The target is the sulfur reduction protein DsrE. Its binding site combines a helical surface with neighbouring strands and loops.

Target sequence: MGIVISTNDAETAWNALRLANYSIAENDTVSIFLLGKGVELSNISNNEFDIKSELNDFIDKGGNILACGTCMRSRKMEGSKTCPISSLSDLYIMIRANEKILTF

Starting antibody Fv: VH: QITLKESGPTLVKPTQTLTLTCSFSGFPFRNFAIAIGWIRQPPGKALEWLALIFYQGGKTHTTSLKTRLTISKDTSKNQVVLTMTNMDPVDTATYYCARSYLSTASDDENKDIWGQGTTVTVSS VL: ELVLTQPPSVSAAPGQKVTISCSGSSSNIDKIPLSWYQQLPGTAPKLLIYDANKRASGIPDRFSGSKSGTSATLGITGLQTGDEADYYCGTFDLKEFQYVFGGGTELTVL

The two are predicted to dock like this:
Amino acid sequence: MGIVISTNDAETAWNALRLANYSIAENDTVSIFLLGKGVELSNISNNEFDIKSELNDFIDKGGNILACGTCMRSRKMEGSKTCPISSLSDLYIMIRANEKILTF
Amino acid sequence: QITLKESGPTLVKPTQTLTLTCSFSGFPFRNFAIAIGWIRQPPGKALEWLALIFYQGGKTHTTSLKTRLTISKDTSKNQVVLTMTNMDPVDTATYYCARSYLSTASDDENKDIWGQGTTVTVSS
Amino acid sequence: ELVLTQPPSVSAAPGQKVTISCSGSSSNIDKIPLSWYQQLPGTAPKLLIYDANKRASGIPDRFSGSKSGTSATLGITGLQTGDEADYYCGTFDLKEFQYVFGGGTELTVL
Repeated sequence: MGIVISTNDAETAWNALRLANYSIAENDTVSIFLLGKGVELSNISNNEFDIKSELNDFIDKGGNILACGTCMRSRKMEGSKTCPISSLSDLYIMIRANEKILTF
Repeated sequence: QITLKESGPTLVKPTQTLTLTCSFSGFPFRNFAIAIGWIRQPPGKALEWLALIFYQGGKTHTTSLKTRLTISKDTSKNQVVLTMTNMDPVDTATYYCARSYLSTASDDENKDIWGQGTTVTVSS
Repeated sequence: ELVLTQPPSVSAAPGQKVTISCSGSSSNIDKIPLSWYQQLPGTAPKLLIYDANKRASGIPDRFSGSKSGTSATLGITGLQTGDEADYYCGTFDLKEFQYVFGGGTELTVL
């Protein structure tokens, strides 16, 4: 399962991560690609929608996550070992490597 | 540390089906761009890529052998299996499994790692 | 379909420098990680260079890589007799969704 997060809406991103974590618990393999506003994921957590908690759980369960390099650079953001900077060619491979792609 | 080891028969007869298993360990993360693949090398010849399977289940095979090759994975056993039908003496080669990282993303843990190979002879 | 072309052989004396070219038939080579592999006689290939210009762990500085356009280059300085091996480039063809190796280059140290 591949998930593209393209929004910085906290409730939407939080539910995308909840689905990702549920899917891993059901023995699915889940990859997340952050595109556009979605690259802000780690910065939009709040008390009502605890994105930080869901994201940490996703990483701890062995989920993988990549961020659009162009979108990160336009925001002067940098990647990390747990969320490396990536490209549209990586998104294309993710689409071809997975049977299902969901967009949020 | 990631390690890969090939196992299977070293001698098969023409027309038989070859089944090779790649056993691997030390997978720290699941990444869509990580693939396990099979490569063969006939004696004194160049490397020939055969097939690969992504961690997420997507797979691809070399066009010339597509109808003879099947690749599958069992993530619970850390194994990737290659099946090649209708073996012929020209298929005599050393068969390698390898882990490949196909992403442009920088990640020091996602480097290519090769097994030692297993030699398969196809003879009557 | 992407084809990676390497010279069949190169040679030079100990202490000299050689370069091995890997020419792609399309521009995909500049967008996807390209790797170089060393295969010593009787052994499995091992990763030498990844992402076109990054040395694998334990590879000495005299091995270097570069990429420009549809071409990549492996450079070896201070040649040693232990560098006699076959060298392969490899990359992933996005269009055909297949991995591709070059034909290999036999390095002889005279």

All structures and binding effects described here are computed, not measured. Numbering is sequential along each chain. Binder residues are marked VH or VL, and unmarked residues belong to the target.

## Trial 1

VH tyrosine 55 packs against Thr29, and VH glycine 57 grazes Ala97. Does mutating them to proline and asparagine, respectively, improve affinity?

Yes, predicted affinity improves, and this becomes the working design. VH Pro55 only brushes Thr29, while VH Asn57 rests against Glu99. The new contact may help, as may proline's stiffening of the loop.

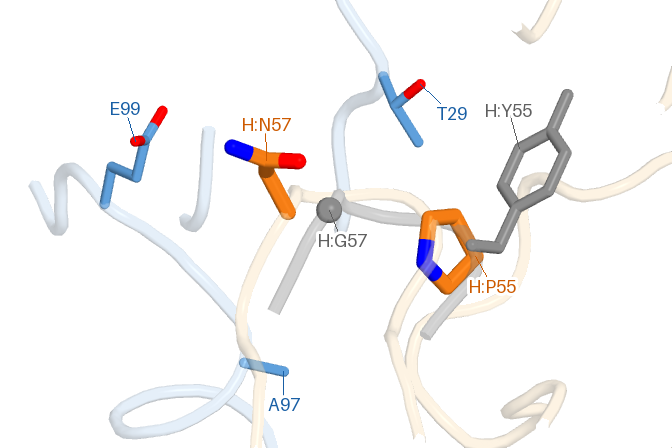
VH glycine 57 to asparagine and tyrosine 55 to proline, with old side chains gray, new ones orange, and target Thr29, Ala97 and Glu99 blue. Dashes in these pictures mark polar contacts in a single prediction; the description keeps to bonds found in a majority of the models.

## Trial 2

VH Ser103 hydrogen-bonds to Asp90, and VL Phe97 lies against Ile93 and Arg96. What is the verdict on VH serine 103 to isoleucine with VL phenylalanine 97 to asparagine?

Detrimental, by prediction. VH Ile103 touches Asp90 and Ile93, and VL Asn97 keeps only Arg96. Losing both a hydrogen-bonding hydroxyl and aromatic cover for Ile93 probably outweighs the gains.

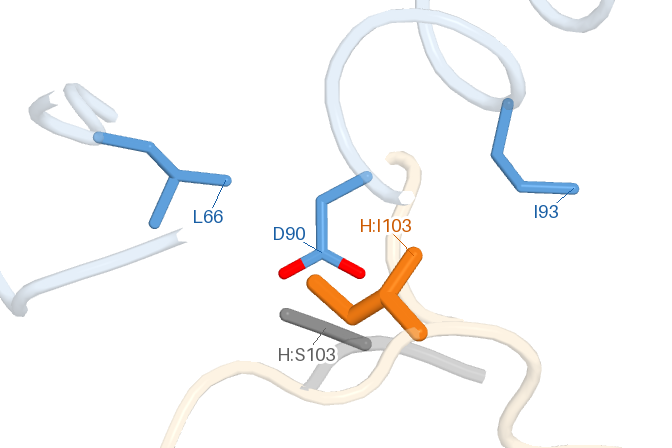
VH serine 103 to isoleucine, beside Leu66, Asp90 and Ile93.

## Trial 3

VH Phe54 contacts Ile93 and Ala97; VH Gln56 touches Thr29 and Asn98 and hydrogen-bonds to Ser31. Assume VH phenylalanine 54 to leucine and glutamine 56 to asparagine are introduced. Does binding drop?

Yes, it is predicted to drop. VH Asn56 adds a hydrogen bond to Asn98, but VH Leu54 misses Ile93 and VH Thr104 loses a bond to Asp90. The added bond apparently cannot compensate.

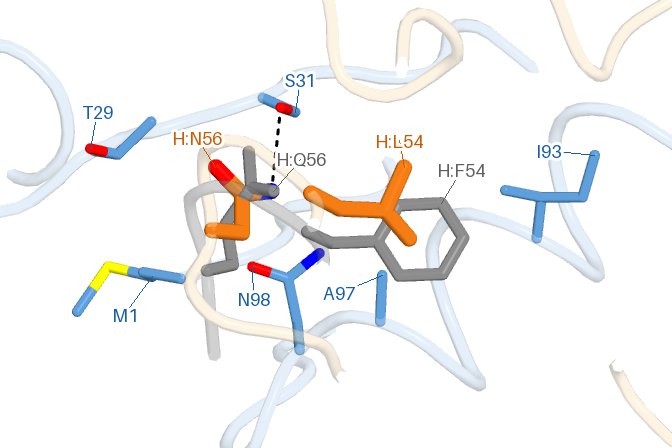
VH glutamine 56 to asparagine and phenylalanine 54 to leucine, near Ser31, Ile93, Ala97 and Asn98.

## Trial 4

VH phenylalanine 54 to tryptophan enlarges the ring on Ile93 and Ala97, while VH serine 103 to aspartate replaces a hydrogen-bond partner of Asp90. Is this variant the better binder?

No, it is predicted to be worse. VH Trp54 keeps both contacts, but VH Asp103 puts a negative charge beside Asp90, making repulsion a likely cause.

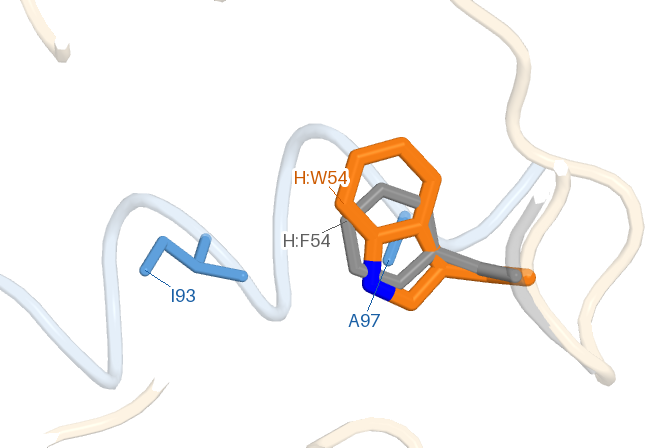
VH phenylalanine 54 to tryptophan, beside Ile93 and Ala97.

## Trial 5

VH Phe54 meets Ile93 and Ala97, and VH Gly58 shares a backbone hydrogen bond with Ala97. Is binding weaker or stronger with VH phenylalanine 54 to isoleucine and glycine 58 to methionine?

Weaker, as modelled. VH Ile54 scarcely reaches Ala97, and VH Met58 touches it without the backbone bond. Glycine may permit a close approach that larger residues prevent.

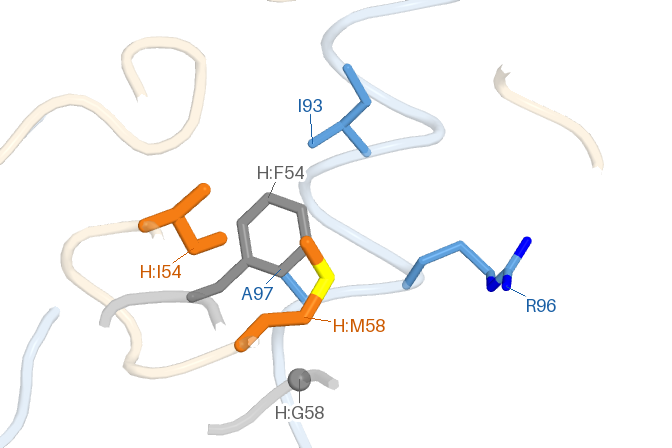
VH phenylalanine 54 to isoleucine and glycine 58 to methionine, near Ile93, Arg96 and Ala97.

## Trial 6

VH Phe32 nestles among Ser31, Asn64, Leu66, Asp90, Ile93 and Met94; VH Leu102 skims Asp90 and Ile93. Do VH phenylalanine 32 to leucine and leucine 102 to arginine improve affinity?

No, predicted affinity drops. VH Arg102 forms a salt bridge with Asp90 and contacts Ile93, but VH Ser103 and VH Thr104 lose hydrogen bonds. VH Leu32 retains only Met94, probably underfilling the ring's space.

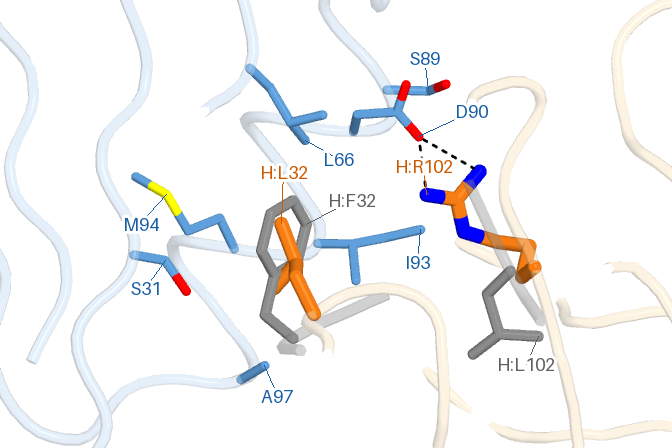
VH phenylalanine 32 to leucine and leucine 102 to arginine, near Leu66, Asp90, Ile93 and Met94.

## Trial 7

VH phenylalanine 54 to tyrosine alters the ring on Ile93 and Ala97, and VH glycine 58 to isoleucine replaces Ala97's backbone partner. What is the verdict?

Strongly detrimental to predicted binding. Both new residues touch Ala97, but the backbone bond disappears, as does the bond from VH Gln56 to Ser31. Added bulk plausibly displaces the loop.

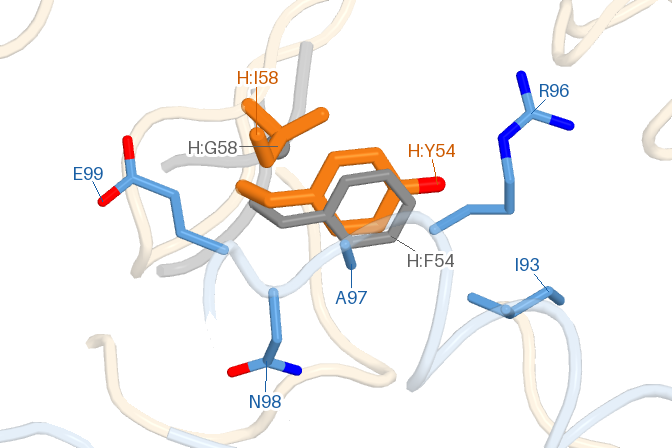
VH glycine 58 to isoleucine and phenylalanine 54 to tyrosine, near Ile93, Ala97 and Asn98.

## Trial 8

VH Ala35 has no stable target contact, while VH Gln56 engages Thr29, Ser31 and Asn98. Assume VH alanine 35 to glycine and glutamine 56 to glycine are introduced. Does binding drop?

No, it is predicted to rise, and both mutations join the working design. VH Gly56 bonds backbone to backbone with Glu99, and VH Pro55 settles onto Thr29, although VH Phe54 leaves Ile93. Glycine may let the loop fit more closely, but neither mutation is tested alone.

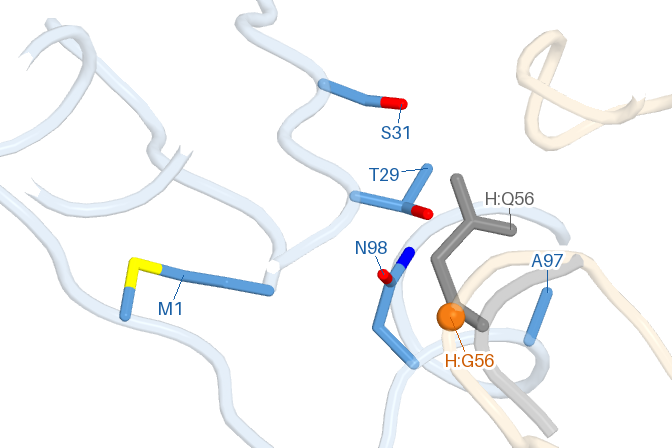
VH glutamine 56 to glycine, beside Thr29, Ser31 and Asn98.

## Trial 9

VH Phe54 now rests on Ala97, and VH Asn57 packs against and hydrogen-bonds to Glu99. Do VH phenylalanine 54 to isoleucine and asparagine 57 to glycine give a better binder?

No, it is predicted to be far worse. VH Ile54 keeps Ala97, but VH Gly57 and VH Gly56 both lose Glu99, and VH Pro55 leaves Thr29. This suggests that the asparagine helps position the whole loop.

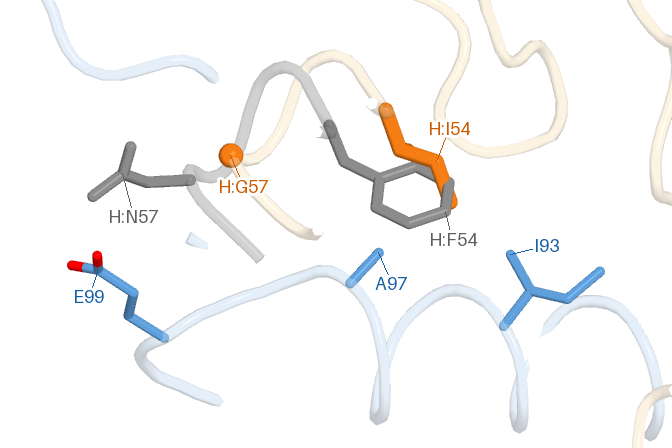
VH asparagine 57 to glycine and phenylalanine 54 to isoleucine, near Ile93, Ala97 and Glu99.

## Trial 10

VH Phe54 touches Ala97, and VL Phe97 covers Ile93 and Arg96. Is binding weaker or stronger with VH phenylalanine 54 to glycine and VL phenylalanine 97 to glutamine?

Far weaker, by prediction. The variant cannot be placed reliably on the target, so contacts offer no explanation. Removing both rings may sacrifice too much hydrophobic surface.

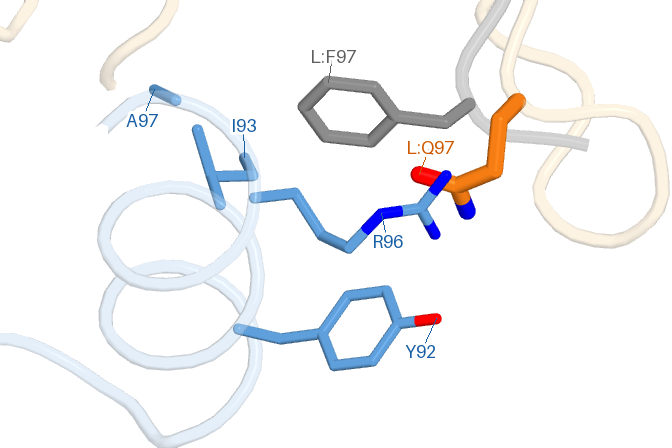
VL phenylalanine 97 to glutamine, overlaid on the working design's pose near Tyr92, Ile93, Arg96 and Ala97.

## Trial 11

VH Ala105 grazes Ile85 and Asp90, while VL Phe97 contacts Ile93 and Arg96. Do VH alanine 105 to tyrosine and VL phenylalanine 97 to aspartate improve affinity?

No, computed affinity drops. VH Tyr105 reaches Pro84 and VL Asp97 forms a salt bridge with Arg96, but neither VL Asp97 nor VL Leu94 packs against Ile93. The charge pair seems a poor substitute for that hydrophobic cover.

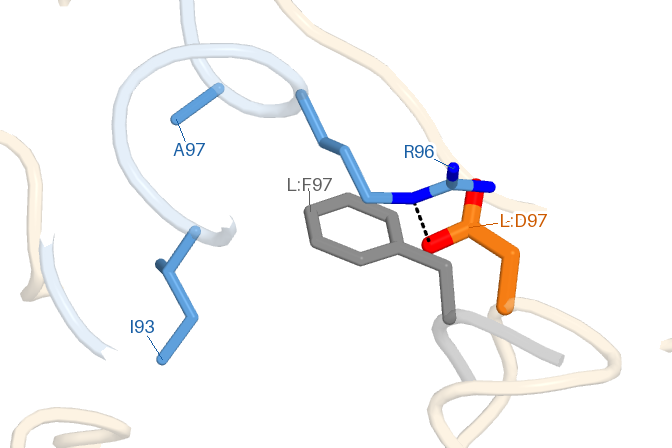
VL phenylalanine 97 to aspartate, beside Ile93, Arg96 and Ala97.

## Trial 12

VH Leu102 brushes Ile93, and VL Leu94 packs against it. What is the verdict on VH leucine 102 to valine with VL leucine 94 to lysine?

Beneficial, by prediction, so both enter the working design. VH Val102 still only brushes Ile93. VL Lys94 lies along Tyr92 and Ile93 and hydrogen-bonds to Ser89 and, through backbone, Arg96, while VL Phe97 gains Ala97. Lysine's hydrocarbon stem and polar tip may suit this mixed surface, though the valine could also contribute.

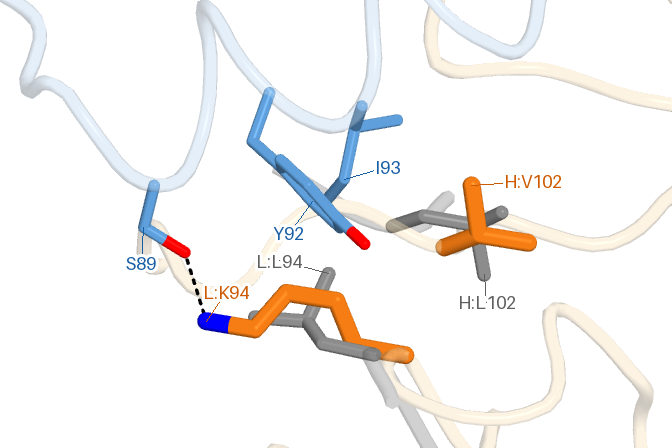
VL leucine 94 to lysine and VH leucine 102 to valine, near Ser89, Tyr92 and Ile93.

## Trial 13

VH Arg30 touches Gly62, and VL Lys94 engages Ser89, Tyr92, Ile93 and Arg96. Assume VH arginine 30 to asparagine and VL lysine 94 to leucine are introduced. Does binding drop?

No, it is predicted to stay about level, and the working design is unchanged. VH Asn30 hydrogen-bonds to Gly62's backbone, while VL Leu94 contacts Ser89, Tyr92 and Ile93 without lysine's bonds. The mutations may offset each other, or those bonds may matter little.

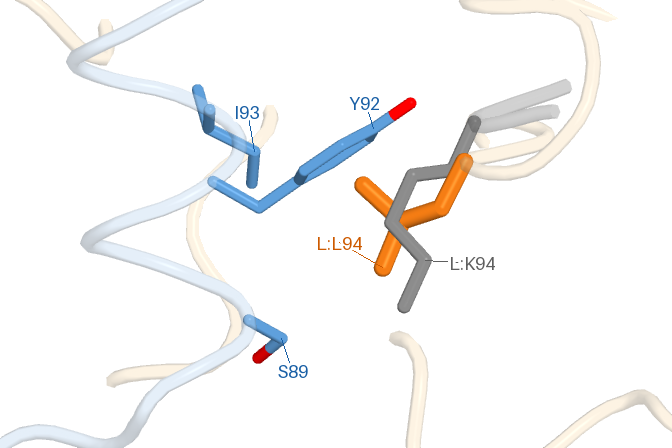
VL lysine 94 to leucine, beside Ser89, Tyr92 and Ile93.

## Trial 14

VH Thr104 hydrogen-bonds to Ser89, and VL Phe97 spans Ile93, Arg96 and Ala97. Do VH threonine 104 to leucine and VL phenylalanine 97 to leucine give a better binder?

No, it is predicted to be worse. VH Leu104 merely skims Ser89 and Asp90, and VL Leu97 keeps only Arg96. Leucine apparently lacks the polarity for one site and the breadth for the other.

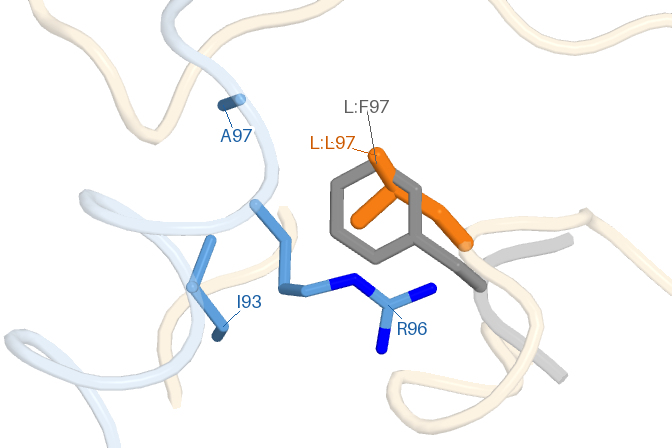
VL phenylalanine 97 to leucine, beside Ile93, Arg96 and Ala97.

## Trial 15

VH Arg30 rests on Gly62, and VH Gly56 bonds to Glu99's backbone. Is binding weaker or stronger with VH arginine 30 to threonine and glycine 56 to glutamine?

Much weaker, as modelled. VH Thr30 makes only glancing contacts, yet VH Gln56 keeps the Glu99 bond and regains Thr29, Ser31 and Asn98. The contacts do not readily explain so large a loss.

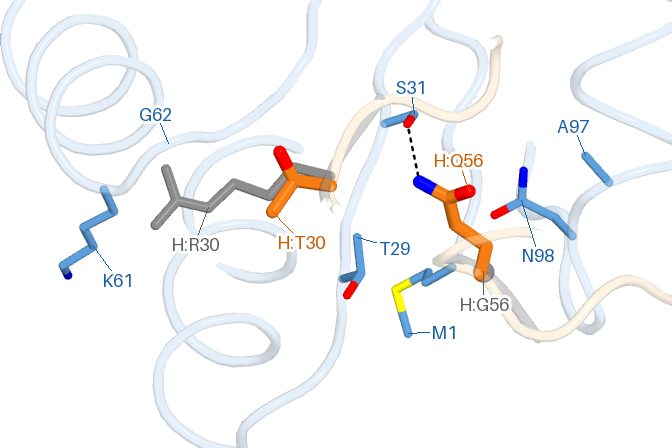
VH glycine 56 to glutamine and arginine 30 to threonine, near Thr29, Ser31, Gly62 and Asn98.

## Trial 16

VH Gly56 pairs with Glu99's backbone, and VL Lys94 meets Ser89, Tyr92, Ile93 and Arg96. Do VH glycine 56 to tyrosine and VL lysine 94 to leucine improve affinity?

No, predicted affinity drops sharply. VH Tyr56 contacts Thr29, Ser31, Ala97 and Asn98 but loses the Glu99 bond, and VH Pro55 leaves Thr29. VL Leu94 retains Ser89 and Ile93. Since that leucine is tolerated in trial 13, the bulky tyrosine is the likelier cause.

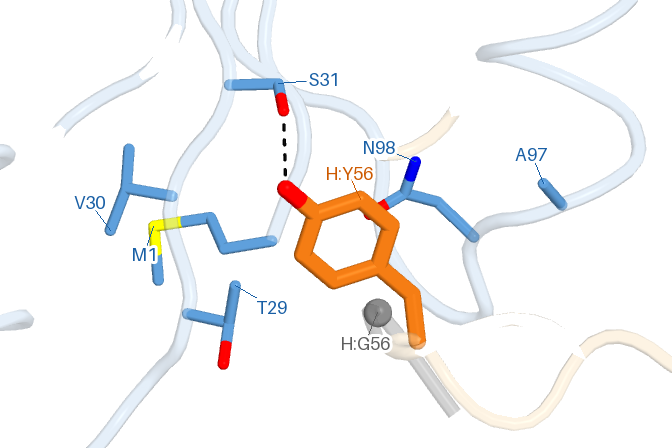
VH glycine 56 to tyrosine, beside Thr29, Ser31, Ala97 and Asn98.

## What the target favors

The best design comes from trial 12 and is predicted to bind far better than the start. It carries VH Gly35, VH Pro55, VH Gly56, VH Asn57, VH Val102 and VL Lys94.

Final sequence: VH: QITLKESGPTLVKPTQTLTLTCSFSGFPFRNFAIGIGWIRQPPGKALEWLALIFPGNGKTHTTSLKTRLTISKDTSKNQVVLTMTNMDPVDTATYYCARSYVSTASDDENKDIWGQGTTVTVSS VL: ELVLTQPPSVSAAPGQKVTISCSGSSSNIDKIPLSWYQQLPGTAPKLLIYDANKRASGIPDRFSGSKSGTSATLGITGLQTGDEADYYCGTFDKKEFQYVFGGGTELTVL

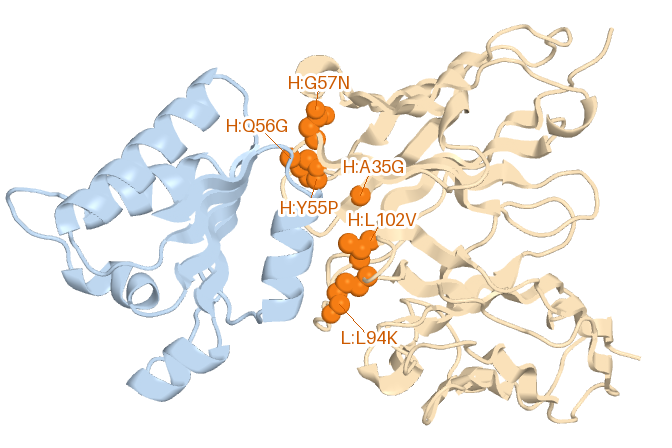
The final complex, with the target pale blue, the binder pale orange and side chains that differ from the start as orange spheres.

Because mutations come in pairs, preferences at single positions are inferences. The predictions favor phenylalanine at VH 32, VH 54 and VL 97, together covering the hydrophobic surface around Leu66, Ile93, Met94 and Ala97. They favor proline, glycine, asparagine and glycine at VH 55 to 58, a compact loop that hydrogen-bonds to Ala97 and Glu99. Small hydroxyl side chains at VH 103 and 104 suit Asp90 and Ser89, and VL 94 can pack against Ile93 as either lysine or leucine.

The predictions disfavor replacing those phenylalanines, even with other aromatics, adding bulk at VH 56 or 58, placing a negative charge beside Asp90, and trading broad hydrophobic packing for a salt bridge.